# Minibinder variants against an Arenibacter RDD domain-containing protein

The target is an RDD domain-containing protein from Arenibacter, or possibly one domain of it. Its site combines hydrophobic and tyrosine-rich helical surfaces with an N-terminal strand and a C-terminal loop.

Target sequence: MVLDTSNKNKNIVLLINDLVGKPYSFIQLLKMKGSFSKKMIIADASVYMGLYLNKANTVTLADIELRPLGVLIRIFKGIKTFTWVVPFYQLVLYKKDCNSIHAHGRFLRFKKDHIFEKNKAYFHKLLNQKATYESKYGSLKYSGS

Starting minibinder, 63 residues: VSEEEVVEDLRRNLREYEAHARAVREGRPRRRPRPLRPESRAGLHEHARRHGSENDLVARALA

Computed backbone of the complex, before any changes:
């Protein structure tokens, strides 16, 4: 689900909270050293994600917000902000360096530049939270009937 | 597939998301939400292409 979050909307905020959990508390943010990544350049995307990118000659930036049950990927397209809502059970990080994020046939791949490399500790934190979720909340796979 | 069929599948999907989140909070066994049907994902994408976002169909599904 990719939502236009350029303007605050209470119903969208509540929906996001239902999908991936509420923002971490102030104390939790201190312990985890924040929940936001540094902004990264989008180098590639799946066809459906192409709607949310700037024109070919304009860099598209994105950041990641960590939530208790998943992540929010904010895509900055001109004056608009789009939020890709990804619960942990959908989230797949490809490549050893986590530069490609996949969920349900959609993906974003980040440029491996200086700023991306500054997110290495953030990606370790993200993977640790996903692993903690899976160990604590491991679920029966829903059969597709 | 009509936008009405997309909204119906999205409404089902969102109800399953809410139930999953509730089960997690309560420490109960949980079922993963079923994904949107492929035709519903395509319809949602086409709507977003025409209107700039998924927001209107999501709002209709929440109503």
């Amino acid at each position: 689900m990719v939502l236009d979050t350029s303007n605050k909307n209470k119903n969208i905020v509540l929906l996001i909270n239902d999908l991936v959990g509420k923002p971490y508390s102030f104390i939790q943010l201190l312990k985890m050293k924040g929940s936001f990544s540094k902004k990264m350049i989008i180098a590639d995307a799946s066809v459906y994600m192409g709607l949310y990118l700037n024109k070919a000659n304009t860099v598209t930036l994105a950041d990641i917000e960590l939530r208790p049950l998943g992540v929010l990927i904010r895509i900055f397209k001109g004056i608009k902000t789009f939020t890709w809502v990804v619960p942990f059970y959908q989230l797949v990080l490809y490549k050893k360096d986590c530069n490609s994020i996949h969920a349900h046939g959609r993906f974003l791949r980040f440029k491996k530049d200086h700023i991306f490399e500054k997110n290495k500790a953030y990606f370790h934190k993200l993977l640790n939270q996903k692993a903690t979720y899976e160990s604590k909340y491991g679920s029966l796979k829903y059969s597709g009937s | 597939v009509s936008e009405e069929e997309v909204v119906e599948d999205l409404r089902r999907n969102l109800r399953e998301y809410e139930a999953h989140a509730r089960a997690v909070r309560e420490g109960r066994p949980r079922r993963r939400p079923r994904p949107l049907r492929p035709e519903s994902r395509a319809g949602l994408h086409e709507h977003a292409r025409r209107h700039g976002s998924e927001n209107d169909l999501v709002a209709r599904a929440l109503a």

All structures and outcomes here are computed from predictions of the interface, and none is measured. Each candidate is made from and compared with the parent sequence, the best design up to that point. Target residues are always labelled as such, and all others belong to the binder.

## Helix 1, its neighbouring loop and the end of helix 3

Candidate 1 combines R32M in the loop with L62W in helix 3. With both in place, the binder is predicted to outbind the parent sequence. Met32 lies against target Tyr89, as the arginine does, while Trp62 keeps the leucine's contact with target Leu15 and also reaches target Asp18. The pose shifts, and Tyr17 trades hydrogen bonds with target Tyr89 and Gln90 for one with the backbone of target Leu19. The broad indole may cover more surface, but this pair cannot separate the two effects. Both substitutions are carried forward.

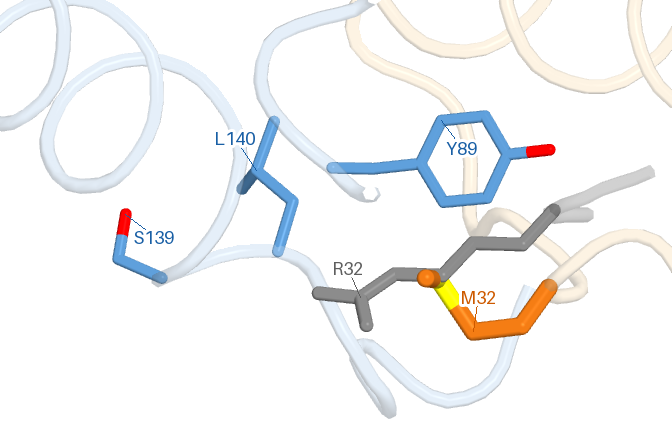
R32M beside target Tyr89, Ser139 and Leu140, with the old side chain gray, the new one orange and target residues blue. Throughout, dashed lines are the polar contacts of just the one model drawn; only those that persist from model to model count as bonds in the text.

Candidate 2 pairs Y17W in helix 1 with N55I in helix 3. The model output is severely impaired binding. In the parent sequence, Tyr17 sits among target Leu19, Pro87 and Tyr89, and Asn55 hydrogen-bonds to the backbone of target Asp4. The variant cannot be placed reliably, so its contacts are unknown. Tryptophan may crowd its site, and an isoleucine side chain cannot hydrogen-bond, so either could be responsible.

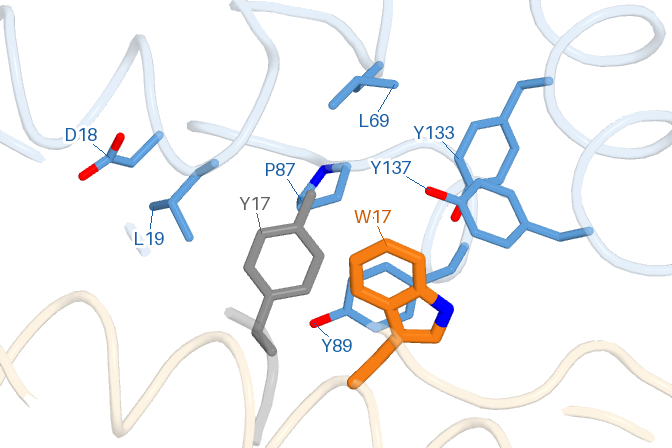
Y17W with surrounding target residues, including Leu19, Pro87 and Tyr89.

Candidate 3 carries V24L in helix 1 and L44F in helix 2. Predicted affinity following these substitutions turns out far lower. Val24 rests on target Tyr133 and Tyr137, whereas Leu44 has no consistent partner on the target. No dependable arrangement emerges for the variant, so contacts cannot explain the loss.

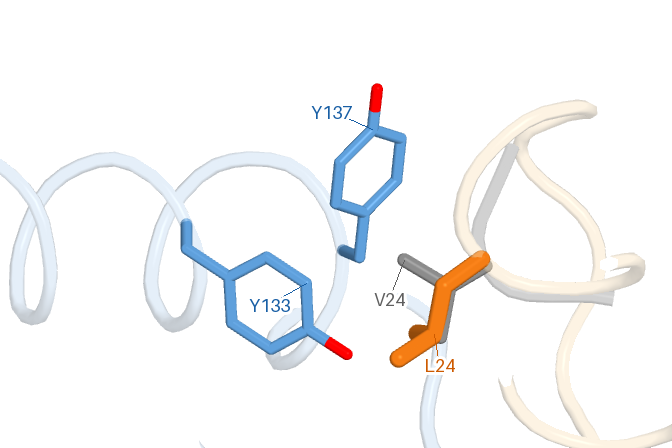
V24L laid onto the parent sequence's pose, beside target Tyr133 and Tyr137.

Candidate 4 is V24M. With it, the computed affinity stays about where it was. Met24 retains both tyrosine contacts and extends to target Leu69 and Lys136. Elsewhere, Ala21 meets target Leu19, but Tyr17 loses its hydrogen bond and Trp62 leaves target Asp18. Gains and losses may cancel, and the parent sequence keeps valine.

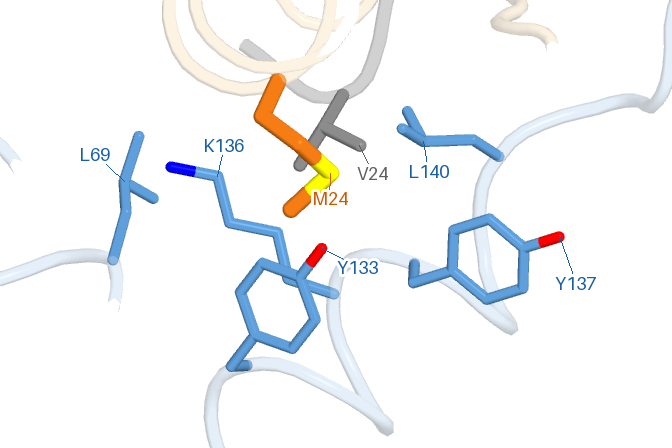
V24M among target Leu69, Tyr133, Lys136 and Tyr137.

Candidate 5 is V24L alone. After this substitution, the binder is expected to show a loss in affinity. Leu24 adds target Leu69 to the two tyrosines, while Tyr17 leaves target Pro87 and moves its hydrogen bond from target Leu19 to target Gln90. Since methionine is tolerated, shape is a likelier cause than size: leucine's forked end may adapt less easily than a flexible, unbranched chain. The loss is milder than in candidate 3, suggesting that L44F adds a cost there.

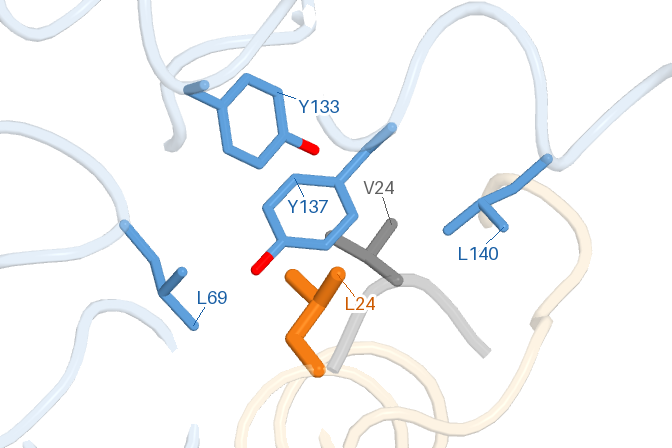
V24L among target Leu69, Tyr133, Tyr137 and Leu140.

Candidate 6 puts R30P in the loop. With proline in place, the modelled binder appears to outbind the parent sequence. Arg30 only grazes target Tyr133 and Tyr137, whereas Pro30 settles against target Tyr137 and Leu140. Glu16 also gains contact with target Ser143. A compact nonpolar ring suits this aromatic and aliphatic surface, and its restricted backbone may steady the loop. R30P joins the parent sequence.

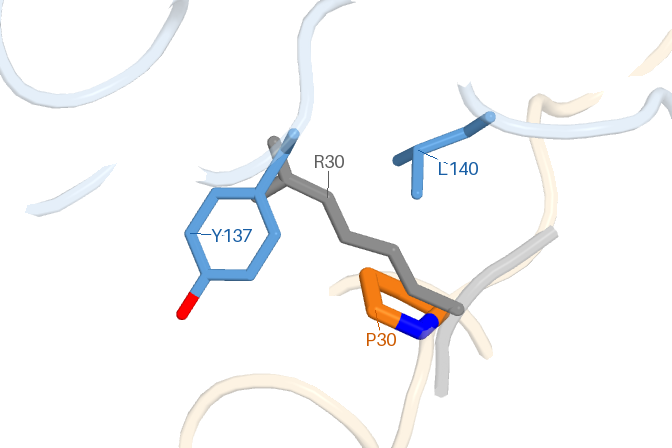
R30P near target Tyr137 and Leu140, with the old binder laid onto the new pose.

## Helices 2 and 3 at the target's N-terminal strand

Candidate 7 combines R41E in helix 2 with N55Y in helix 3. The model reports greatly impaired binding. Arg41 hydrogen-bonds to the backbone of target His104 but lies near the like charge of target Arg106, and Glu41 exchanges this for a salt bridge with that arginine. Tyr55 abandons target Leu3 and Asp4 for target Asn9 and Ile12. Whatever the new charge pair contributes, it does not rescue the combination.

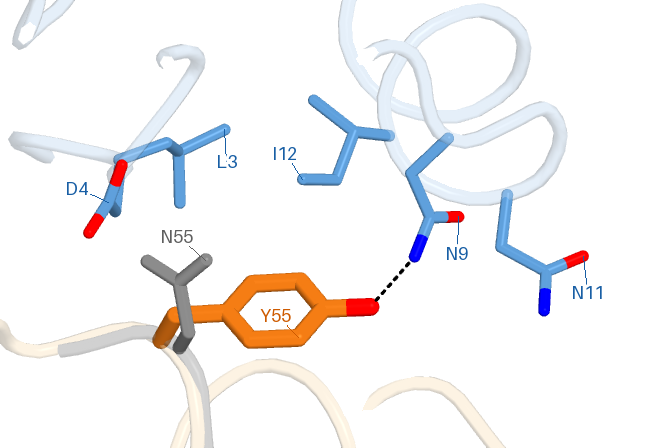
N55Y with target Leu3, Asp4, Asn9, Asn11 and Ile12.

Candidate 8 isolates N55Y. Computed affinity turns out far lower. Tyr55 again hydrogen-bonds to target Asn9 and touches target Ile12, giving up asparagine's packing along the strand and its bond to the backbone of target Asp4. This substitution alone is enough for a large loss. The short amide probably fits the strand in a way that a long aromatic side chain cannot.

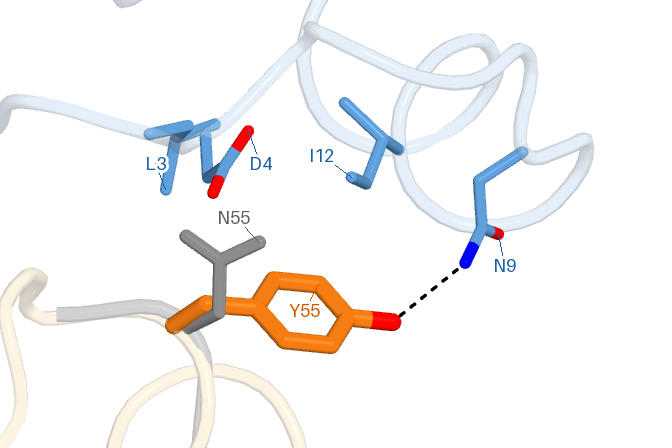
N55Y with target Leu3, Asp4, Asn9 and Ile12.

Candidate 9 changes the adjacent helix 3 position, E54L. With it, predicted affinity falls sharply. Glu54 lies against target Met1, Val2 and Tyr48, hydrogen-bonds to that tyrosine and to the valine's backbone, and forms a salt bridge with target Arg106. Leu54 merely brushes target Met1, Val2 and Tyr52. A hydrocarbon side chain offers nothing to the polar partners, which likely accounts for the drop.

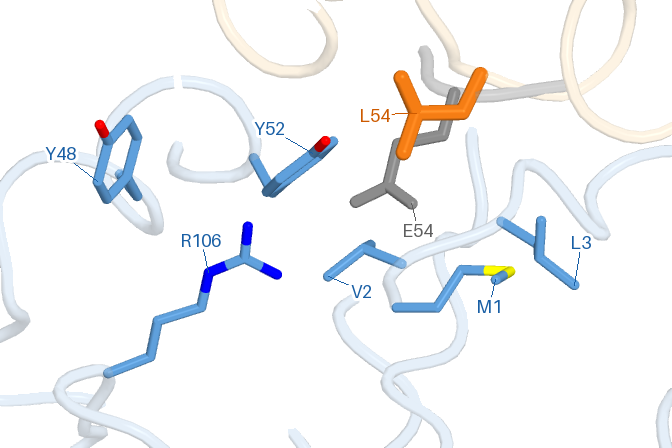
E54L near target Met1, Val2, Tyr48, Tyr52 and Arg106.

Candidate 10 is E54G. After it, the binder is expected to show a large loss in affinity. Gly54 makes no lasting contact with the target and may also loosen the helix. Leucine favors helices and fares poorly too, so the missing polar interactions are the simpler shared explanation. In both variants, Asn55 also slips off target Leu3.

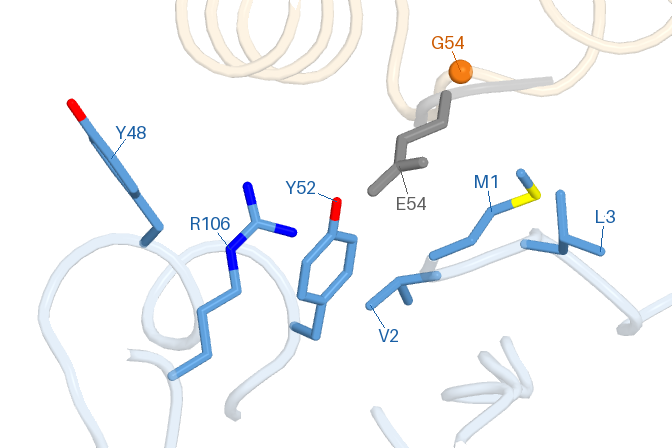
E54G near target Met1, Val2, Tyr48 and Arg106.

## The helix 1 face, the loop and the strand contacts

Candidate 11 introduces Y17M in helix 1. With methionine in place, the binder is predicted to bind more tightly than the parent sequence. Tyr17 at this stage touches target Leu19 and Pro87 without any hydrogen bond, and Met17 keeps the same partners. A flexible nonpolar chain may fit them better than a ring with an unused hydroxyl, though the contacts alone do not establish this. Farther away, His45 gains target Leu51 and Glu54 loses its bond to target Tyr48. Y17M is carried forward.

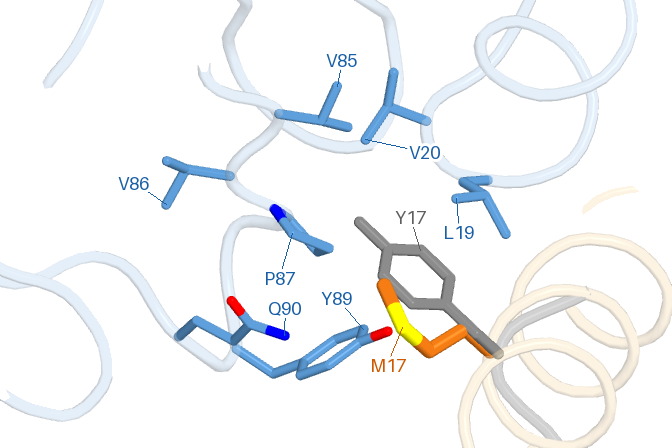
Y17M with target residues including Leu19, Pro87, Tyr89 and Gln90.

Candidate 12 pairs R34K in the loop with E54K in helix 3. The model output is much weaker binding. Lys34 loses arginine's hydrogen bond to the backbone of target Ser143. Lys54 gives up all the glutamate's contacts and only skims target Ala56, with the binder in a different pose. Repulsion from target Arg106 is plausible, although neither substitution is tested alone.

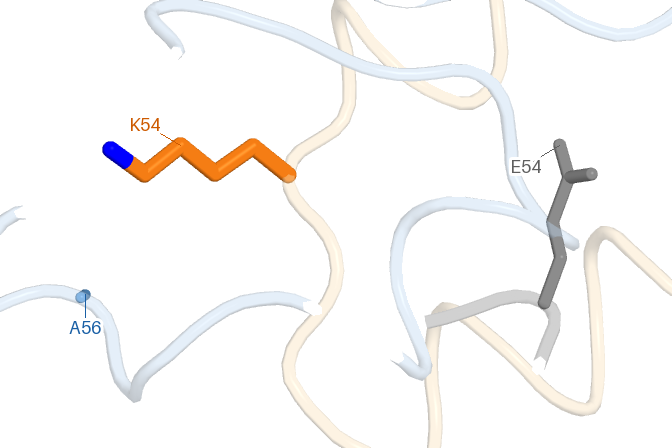
E54K near target Ala56, with the old binder laid onto the new pose.

Candidate 13 restores the starting loop residue with M32R. Predicted affinity turns out essentially unchanged. Arg32 gives up packing against target Tyr89 and Leu140, but bonds to that tyrosine's backbone and still touches target Tyr142. Both residues make main-chain hydrogen bonds with target Lys141 and Ser143, which may explain the tolerance. This hints that L62W matters more in candidate 1, though the background has since changed. Met32 stays.

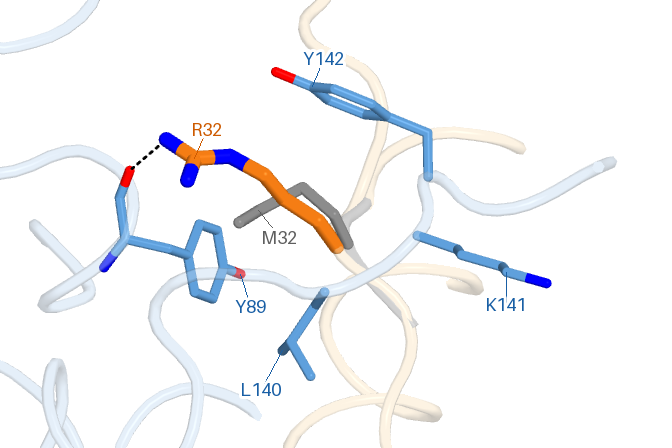
M32R beside target Tyr89, Leu140, Lys141 and Tyr142.

Candidate 14 combines H45R in helix 2 with E54N in helix 3. With these, modelled affinity holds roughly level. Arg45 keeps histidine's contact with target Tyr48 but loses target Leu51. Asn54 lacks the salt bridge and the bond to target Val2, and instead hydrogen-bonds to target Tyr48. A hydrogen-bond acceptor may therefore suffice at position 54 without a negative charge, unless Arg45 is compensating. Neither substitution is kept.

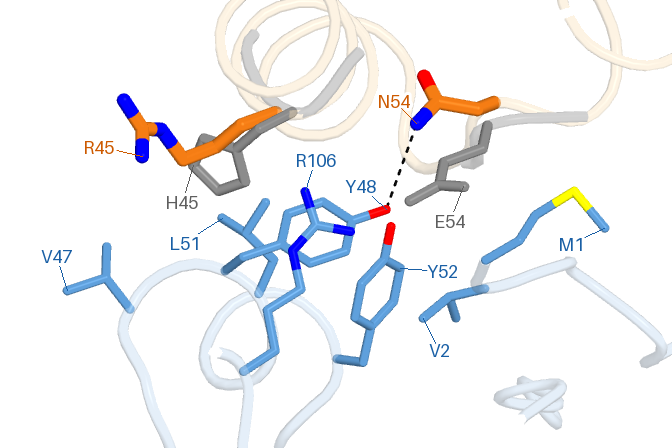
E54N and H45R with target residues including Val2, Tyr48, Leu51 and Arg106.

Candidate 15 carries P33K in the loop and N55Q in helix 3. After both, the binder is predicted to show a steep loss in affinity. Lys33 still touches target Tyr89. Gln55 preserves the bond to the backbone of target Asp4 but exchanges target Leu3 for target Ile12. In the loop, Pro30 and Arg31 lose target Leu140 and Ser143, respectively. A slacker loop or an overlong amide could each contribute, and keeping the hydrogen bond is evidently not enough.

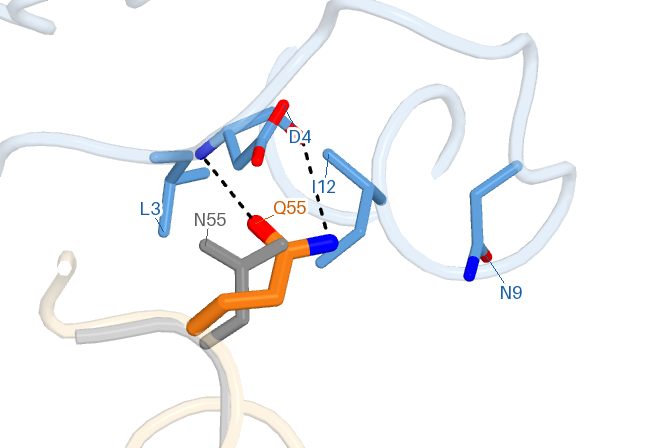
N55Q beside target Leu3, Asp4, Asn9 and Ile12.

Candidate 16 pairs A21T in helix 1 with R41Q in helix 2. With both in place, the modelled binder appears to match the parent sequence. Ala21 touches target Leu19, whereas Thr21 hydrogen-bonds to the backbone of target Asp18 and Leu19 and reaches target Leu69. Position 41 remains marginal to the interface. Glu18 now sits close to the like charge of target Asp18, which may offset the new bonds. The parent sequence is retained.

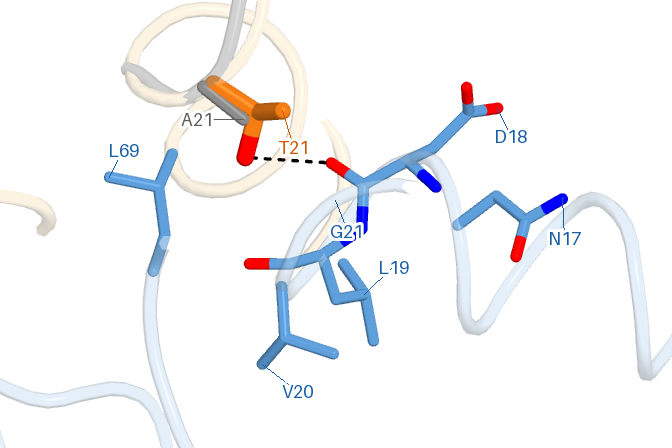
A21T with target residues including Asp18, Leu19 and Leu69.

## The whole interface

The best design is candidate 11, which carries Y17M, R30P, R32M and L62W. It is predicted to bind far better than the start, and its interface is modelled with confidence.

Final sequence: VSEEEVVEDLRRNLREMEAHARAVREGRPPRMPRPLRPESRAGLHEHARRHGSENDLVARAWA

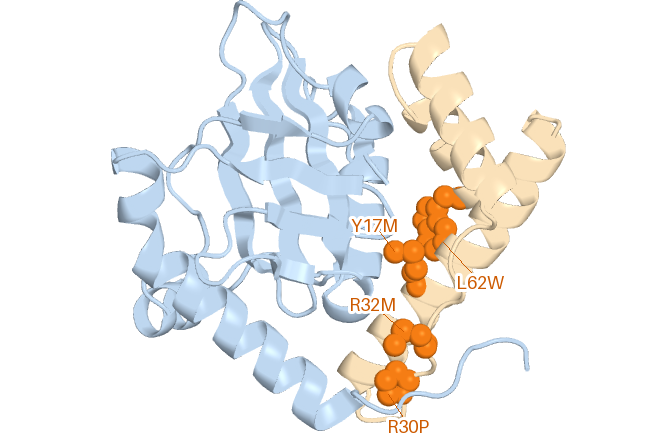
The final complex, with the target pale blue, the binder pale orange and side chains that differ from the start as orange spheres.

On the target's nonpolar patches, the predictions favor hydrophobic side chains of suitable shape: methionine at 17 against target Leu19 and Pro87, valine or methionine at 24 against target Leu69 and Tyr137, and proline at 30 against target Tyr137 and Leu140. Tryptophan at 62, on target Leu15, is favored as part of a pair. Position 32 holds the target's C-terminal loop through its backbone and accepts either methionine or arginine.

At the target's N-terminal strand, the predictions favor polar side chains: asparagine at 55 for the backbone of target Asp4, and glutamate at 54 for target Val2 and Arg106, with asparagine at 54 tolerated alongside H45R. They disfavor leucine at 24, leucine or glycine at 54, and tyrosine at 55. Y17W with N55I, V24L with L44F, R34K with E54K, and P33K with N55Q are also strongly disfavored, though as pairs they leave each substitution's share uncertain.